# Side-chain replacements in a minibinder against a NIPSNAP family protein

The target was a NIPSNAP family protein from Actinomycetes.

Target sequence: MSVFEYRHYELAPGKQELTRRYVRECSEPNMARHGFRMTGPWEVIAGTTNSLHYLLEWEDFDARERAWQDFYADPDYRKDRARIMADGELALRANVAFWRPMPDPVPSPH

Starting minibinder: GPQAEEQSMLEQQTAASVENLERHGAQFAGTTSPETRRGVRSLIRDTLQALRDTFERFVASGEPGDEARRLVEEINARYGPLL

Folding the sequences together gives this model.
């Protein structure tokens, strides 16, 4: 059964443009090499702004753990990140949740 | 200055990580669901790593104090066994 991982980053003040660079030049290319299945990314137009949101789909939690471990250990990712992050840190907090498809309700006893 | 701004950012990131760990730890303690515990364990692992990365930046900035070192040790002792 698929596991969905929702990621919401609260960005430091003034970091929206640097975050766009990070996503396009670091996150997306490296995630593609490691088989991440991403929907998004999204920014918020109204509501809680100055943020980044995306959804990842995994076969299971073990696949999720392996993919992230390989992603963070990849020298190409580390080089890309160091290049972009030379201009400072992006996020104050990552808010993460795991979702499953909503199961069918329990049948009504009449 | 730049050093003061870096210190403030590191302090904010530390506070956020501690808050997340407290929330995740409470969820872990408050459930018997294997699925929920598995997911929360992943959240705790990620947050512990983020806290360690922040601590290493404190050390690199020349900050190291007994308070920061004690905090990392306390956090690792409290949440590490859940992994």
């Amino acid at each position: 059964m698929s596991v969905f991982e929702y990621r919401h980053y609260e960005l430091a003040p003034g970091k929206q443009e640097l975050t766009r660079r990070y996503v396009r030049e670091c996150s997306e290319p490296n995630m593609a090499r490691h088989g991440f299945r991403m929907t998004g990314p999204w920014e918020v137009i109204a509501g809680t702004t100055n943020s980044l949101h995306y959804l990842l789909e995994w076969e299971d939690f073990d696949a999720r753990e392996r993919a992230w471990q390989d992603f963070y250990a990849d020298p190409d990712y580390r080089k890309d990140r160091a290049r972009i992050m030379a201009d400072g840190e992006l996020a104050l907090r990552a808010n993460v949740a795991f979702w499953r498809p909503m199961p069918d309700p329990v049948p009504s006893p009449h | 200055g730049p050093q003061a701004e870096e210190q403030s950012m590191l302090e904010q990131q530390t506070a956020a990580s501690v808050e997340n760990l407290e929330r995740h730890g409470a969820q872990f303690a408050g459930t018997t669901s294997p699925e929920t515990r598995r997911g929360v364990r992943s959240l705790i692992r990620d947050t512990l790593q983020a806290l360690r990365d922040t601590f290493e930046r404190f050390v690199a900035s020349g900050e190291p104090g007994d308070e920061a070192r004690r905090l990392v040790e306390e956090i690792n002792a409290r949440y590490g066994p859940l992994l």

Every structure and every effect on binding described here was computed rather than measured.

## Round 1: Arginine in place of Glu6

Arginine in place of the binder's Glu6 left the predicted binding neither stronger nor weaker. Neither side chain made a steady contact with the target from this spot on helix 1, so the charge reversal probably had little to act on. The starting design remained the parent, the best design so far and the basis for the next replacement.

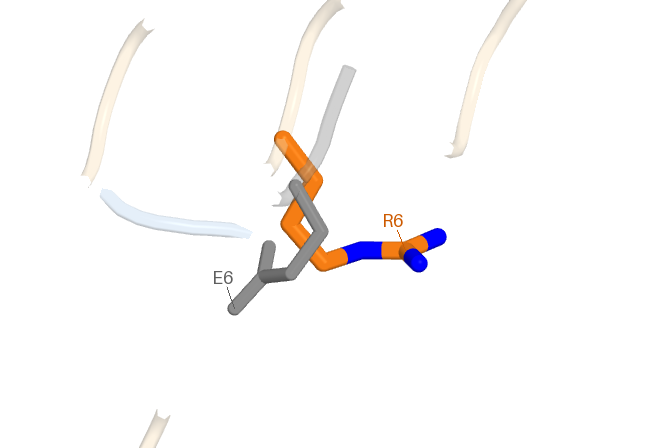
Arginine (orange) in place of the binder's Glu6 (gray), with no target residue, otherwise shown in blue, near enough to draw. Only one of the repeated predictions is pictured each time, with dashes for its possible hydrogen bonds; only those that persist from model to model count as bonds in the text.

## Round 2: Isoleucine in place of Met9

In terms of predicted binding, isoleucine in place of the binder's Met9 improved on the parent, and it was carried forward. Both residues rested against the target's Ala12, Glu89 and Leu92, but the branched, less flexible isoleucine may have fitted that patch more snugly. One turn back along helix 1, the binder's Glu6 now engaged the target, forming a salt bridge with Lys15, a contact with Gly88 and a hydrogen bond to the backbone of Glu89.

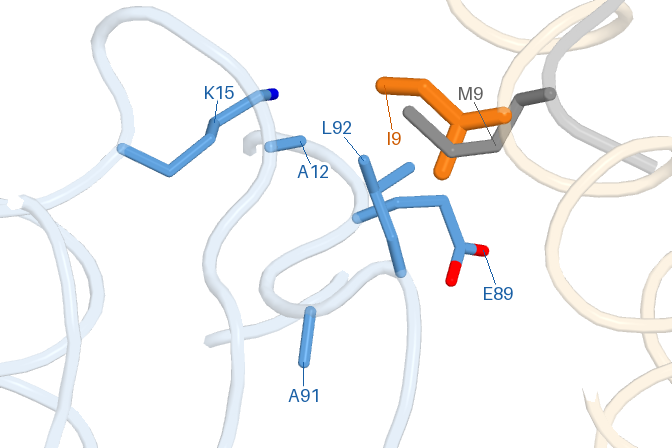
Isoleucine in place of Met9, with the target's Ala12, Lys15, Glu89, Ala91 and Leu92.

## Round 3: Serine in place of Gly39

With serine in place of the binder's Gly39, the modelled affinity seemed lower than the parent's, so glycine stayed. On helix 2, glycine had only grazed the target's Phe61 and Phe98, whereas serine pressed against Phe98. The binder's Ser42 traded Phe98 for the target's Phe61 and Arg64, its Arg38 lost a hydrogen bond to the Phe61 backbone, and its Asp46 lost a salt bridge to the target's Arg7. Even a small side chain apparently disturbed how the helix sat against these rings.

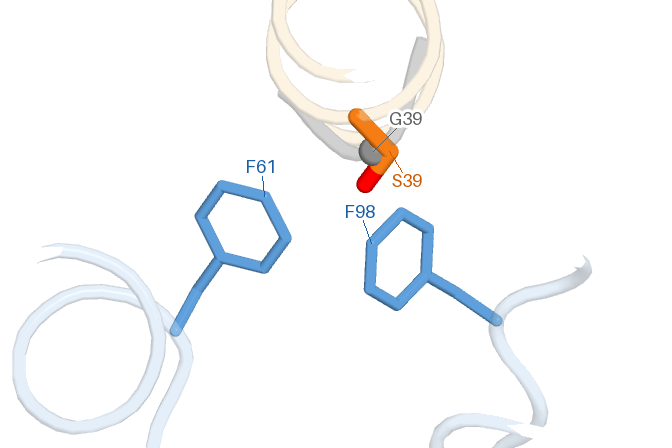
Serine in place of Gly39, beside the target's Phe61 and Phe98.

## Round 4: Lysine in place of Leu43

Lysine in place of the binder's Leu43 made the predicted binding far weaker and was dropped. Leucine had reached from helix 2 onto the target's Val96 and Phe98. The variant could not be placed reliably on the target, so its contacts were unknown, but the likely problem was the cost of burying a charge against a hydrophobic surface.

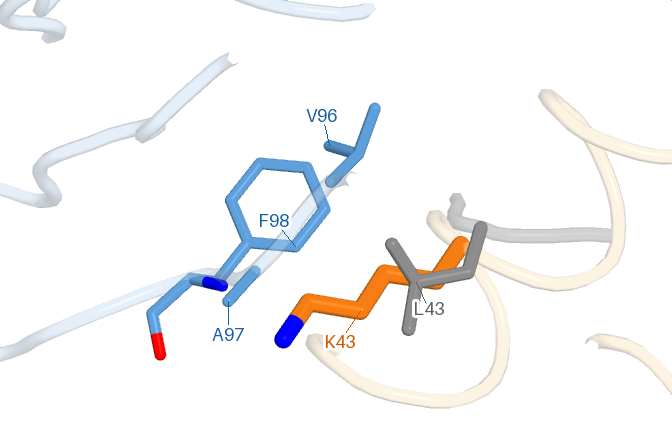
Lysine in place of Leu43, overlaid on the parent's pose, with the target's Val96, Ala97 and Phe98.

## Round 5: Histidine in place of Gln49

For computed binding, histidine in place of the binder's Gln49 was a step forward, and the variant became the parent. Both side chains lay against the target's Tyr72, and the flat imidazole may have matched that ring better while staying polar. A turn away on helix 2, the binder's Arg45 lost its salt bridge with the target's Glu65, although that pairing reappeared in later models.

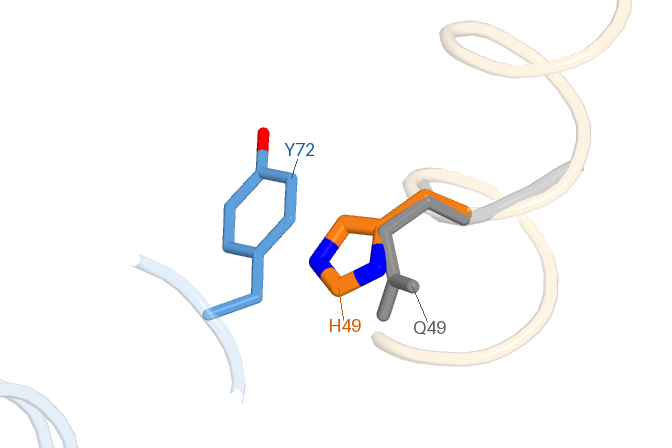
Histidine in place of Gln49, next to the target's Tyr72.

## Round 6: Phenylalanine in place of His49

The variant with phenylalanine in place of the binder's His49 had a lower predicted affinity than the parent, and histidine was retained. Phenylalanine still met the target's Tyr72, so the contacts did not explain the loss. Aromatic character alone was evidently not enough, and histidine's smaller, polar ring may have suited the site better.

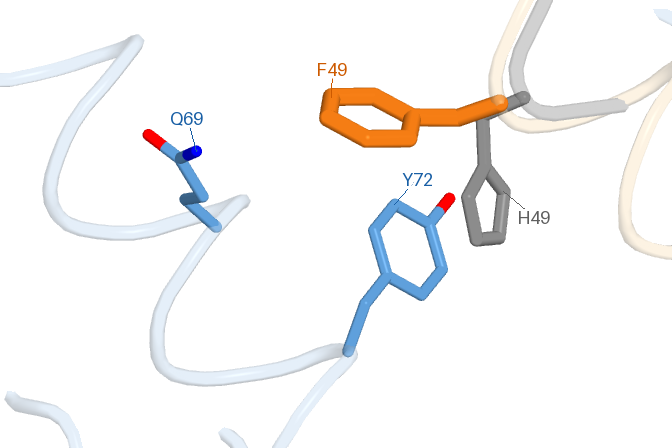
Phenylalanine in place of His49, with the target's Gln69 and Tyr72.

## Round 7: Serine in place of Ile75

Serine in place of the binder's Ile75 strengthened the predicted binding and was carried forward. Neither residue had a lasting contact with the target from this position on helix 3, so the interface offered no explanation. An indirect effect on how the binder's helices settled together was possible, but only a guess.

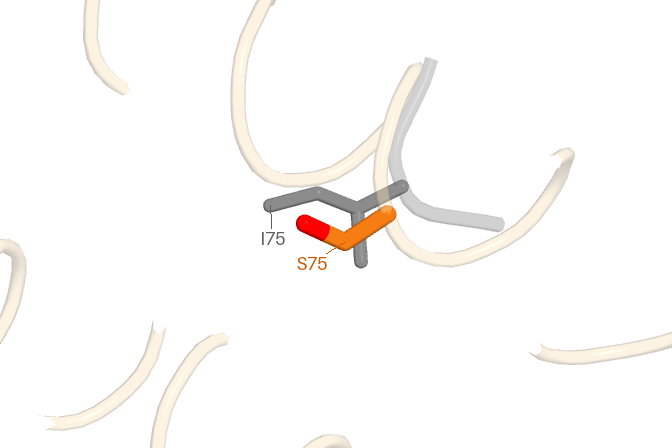
Serine in place of the binder's Ile75, with no target residue close enough to show.

## Round 8: Leucine in place of Arg57

In terms of modelled binding, leucine in place of the binder's Arg57 was a step backward and was not kept. Despite lying near the target's like-charged Arg81, this helix 2 arginine had leaned on the target's Met85 and Glu89 and formed a salt bridge with the latter. Leucine kept only the packing against Glu89.

Elsewhere, the binder's Glu6 and Asp46 lost their salt bridges to the target's Lys15 and Arg7 and sat near its acidic Glu89 and Glu65, respectively. The binder's Leu10 also lost touch with Glu89. Arginine's reach and charge probably helped to hold the wider interface in register.

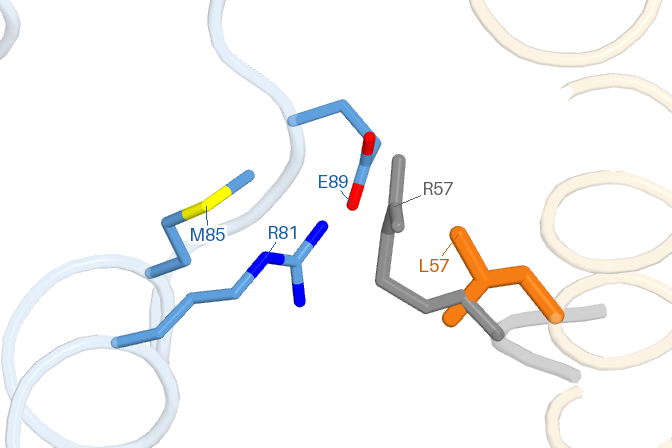
Leucine in place of Arg57, with the target's Arg81, Met85 and Glu89.

## Round 9: Methionine in place of Arg45

With methionine in place of the binder's Arg45, the computed affinity seemed about the same, and the parent stood. The salt bridge from helix 2 to the target's Glu65 gave way to simple packing against that residue. Either the packing compensated or the ion pair had contributed little.

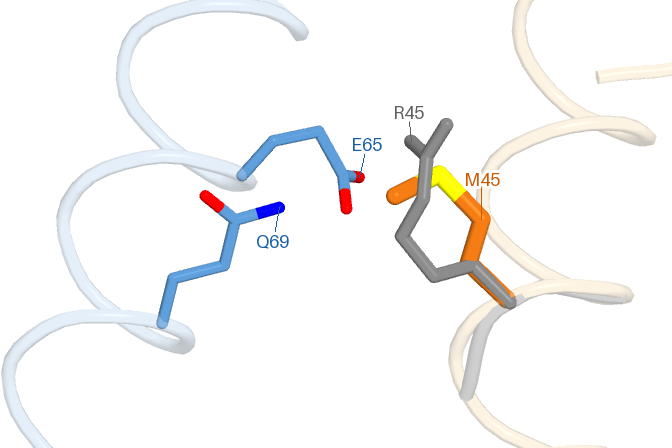
Methionine in place of Arg45, near the target's Glu65 and Gln69.

## Round 10: Glutamine in place of Asn20

Glutamine in place of Asn20 rendered the binder neither more nor less potent in the prediction, so asparagine stayed. From helix 1, asparagine had hydrogen-bonded to the target's Arg93 and the backbone of Ala94. The longer amide kept the backbone bond and swapped Arg93 for the target's Asn95, apparently an even exchange.

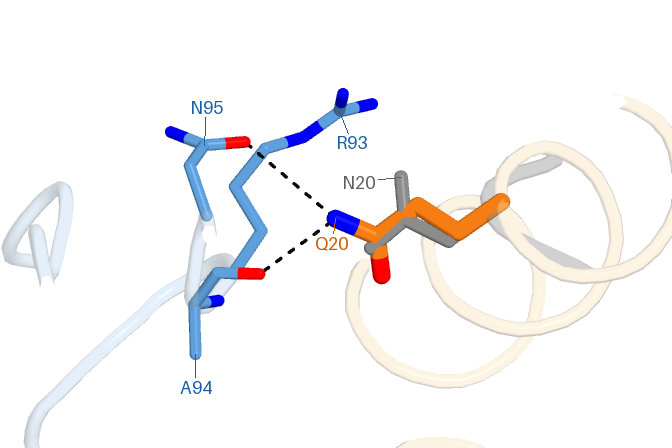
Glutamine in place of Asn20, alongside the target's Arg93, Ala94 and Asn95.

## Round 11: Arginine in place of Gln12

For predicted binding, arginine in place of the binder's Gln12 was neither a gain nor a loss, and it was not adopted. Both side chains extended from helix 1 to lie against the target's Leu92. Their methylene groups could presumably supply that contact equally well, and the added charge found no partner.

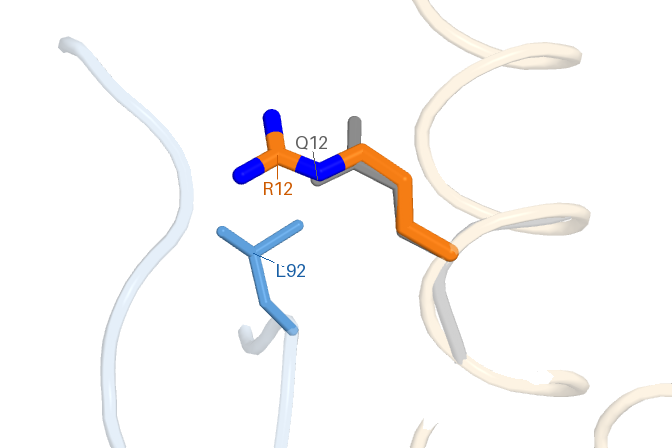
Arginine in place of Gln12, beside the target's Leu92.

## Round 12: Isoleucine in place of Gln13

The variant with isoleucine in place of the binder's Gln13 had a far lower modelled affinity than the parent and was set aside. Glutamine had hydrogen-bonded to the target's Glu89 and the backbone of Ala91 while resting on Leu92. Isoleucine touched Glu89 and Leu92 but could make neither bond.

Along helix 1, the backbone of the binder's Ala16 gained a hydrogen bond to the target's Arg93, but Glu6 of the binder lost its hold on the target's Lys15, Gly88 and Glu89. The missing bonds, together with a branch close to the backbone, may have unseated this end of the helix.

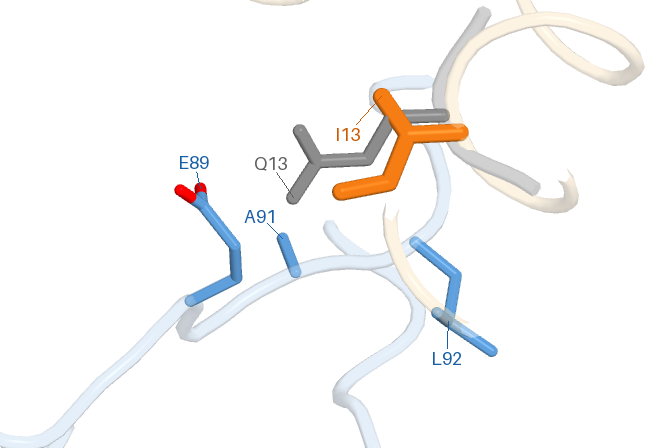
Isoleucine in place of Gln13, with the target's Glu89, Ala91 and Leu92.

## Round 13: Lysine in place of Leu43

Lysine in place of the binder's Leu43, now on a parent carrying His49 and Ser75, again rendered the predicted binding far weaker. Leucine had covered the target's Val96 and Phe98, whereas the variant yielded no trustworthy arrangement of the complex. The intervening gains apparently could not offset a charge at this hydrophobic patch, and leucine stayed.

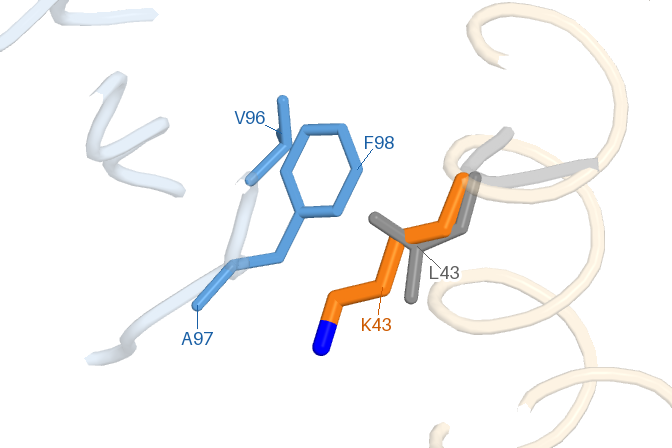
Lysine in place of Leu43, superposed on the parent's pose, with the target's Val96, Ala97 and Phe98.

## Round 14: Valine in place of Glu6

In terms of computed binding, valine in place of the binder's Glu6 was level with the parent, which was kept. Glutamate had been engaging the target's Lys15, Gly88 and Glu89, while valine merely brushed Glu89. The binder's neighbouring Glu5 took over the salt bridge to Lys15, which may have cushioned the change.

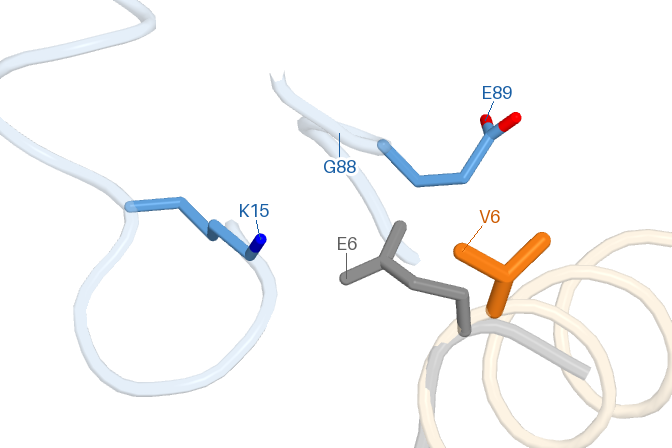
Valine in place of Glu6, with the target's Lys15, Gly88 and Glu89.

## Round 15: Glycine in place of Arg38

With glycine in place of the binder's Arg38, the predicted affinity seemed much the same, and the parent was unchanged. From helix 2, arginine had lain against the target's Phe61, hydrogen-bonded to its backbone and paired with the target's Asp62. Glycine scarcely reached Phe61. The contacts did not explain why so much could be removed at so little cost.

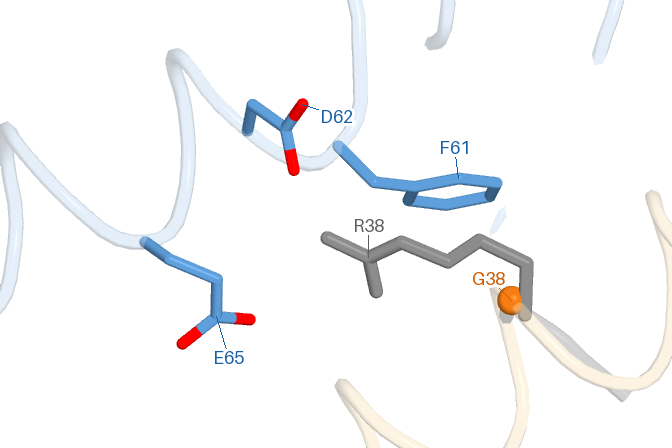
Glycine in place of Arg38, with the target's Phe61, Asp62 and Glu65.

## Round 16: Tyrosine in place of Gln13

Tyrosine in place of Gln13 left the binder's expected potency about where it was, so glutamine remained. The hydrogen bonds to the target's Glu89 and Ala91 disappeared, but the ring spread across its Ala91, Leu92, Arg93 and Ala94. Those bonds were therefore not indispensable. Broad packing could apparently substitute for them, whereas isoleucine's more limited contact could not.

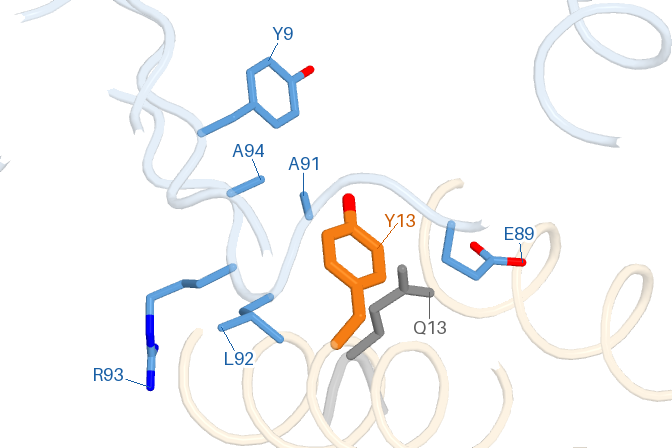
Tyrosine in place of Gln13, with the target's Tyr9, Glu89 and Ala91 through Ala94.

## Round 17: Glutamine in place of Arg45

For modelled binding, glutamine in place of the binder's Arg45 was neither an advance nor a setback, and it was not carried forward. The salt bridge with the target's Glu65 dwindled to a glancing contact. Since little replaced it this time, the result suggested that the ion pair had been worth little.

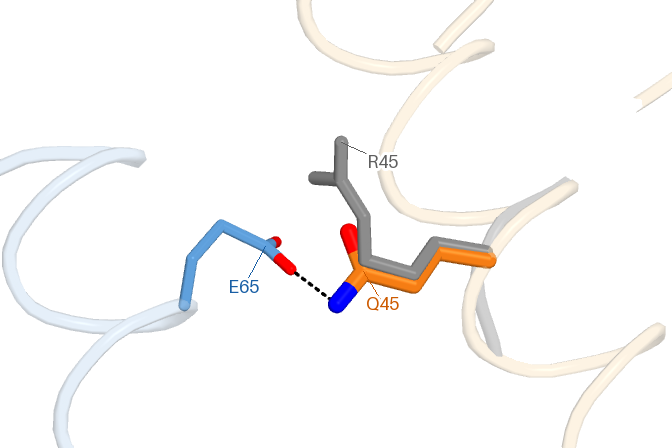
Glutamine in place of Arg45, near the target's Glu65.

## The best design and what the target wanted

The best design came from round 7 and combined isoleucine in place of Met9, histidine in place of Gln49 and serine in place of Ile75. Its predicted binding was far better than that of the starting design, and its interface was modelled with confidence.

Final sequence: GPQAEEQSILEQQTAASVENLERHGAQFAGTTSPETRRGVRSLIRDTLHALRDTFERFVASGEPGDEARRLVEESNARYGPLL

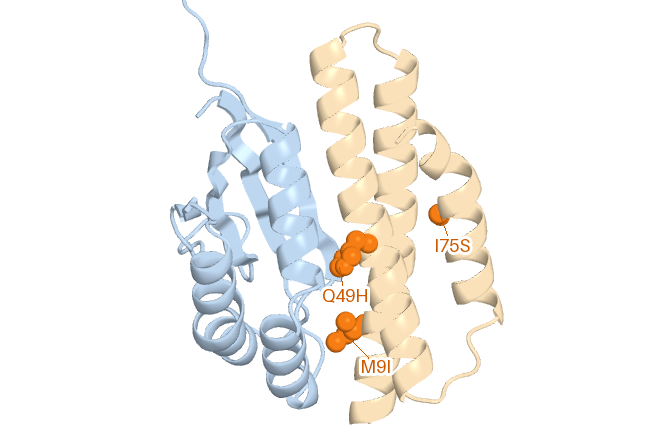
The final complex, with the target in pale blue, the binder in pale orange and the side chains that differ from the start as orange spheres.

Helices 1 and 2 of the binder carried the interface. On helix 1, the predictions favored isoleucine over methionine at position 9, against the target's Ala12, Glu89 and Leu92. Position 13 called for either glutamine, to hydrogen-bond with the target's loop at Glu89 and Ala91, or tyrosine, to pack along the adjoining strand. Either amide served at position 20, facing the backbone of the target's Ala94.

On helix 2, the predictions favored glycine at position 39 beside the target's Phe61 and Phe98, hydrophobic leucine at 43 over its Val96 and Phe98, histidine at 49 against its Tyr72, and arginine at 57 paired with its Glu89. Away from the interface, serine was preferred at binder position 75, for no evident reason. Binder positions 6, 12, 38 and 45 tolerated the replacements tried, even where salt bridges were lost.

Above all, the predictions argued against lysine at binder position 43 and isoleucine at 13, and less severely against serine at 39, phenylalanine at 49 and leucine at 57.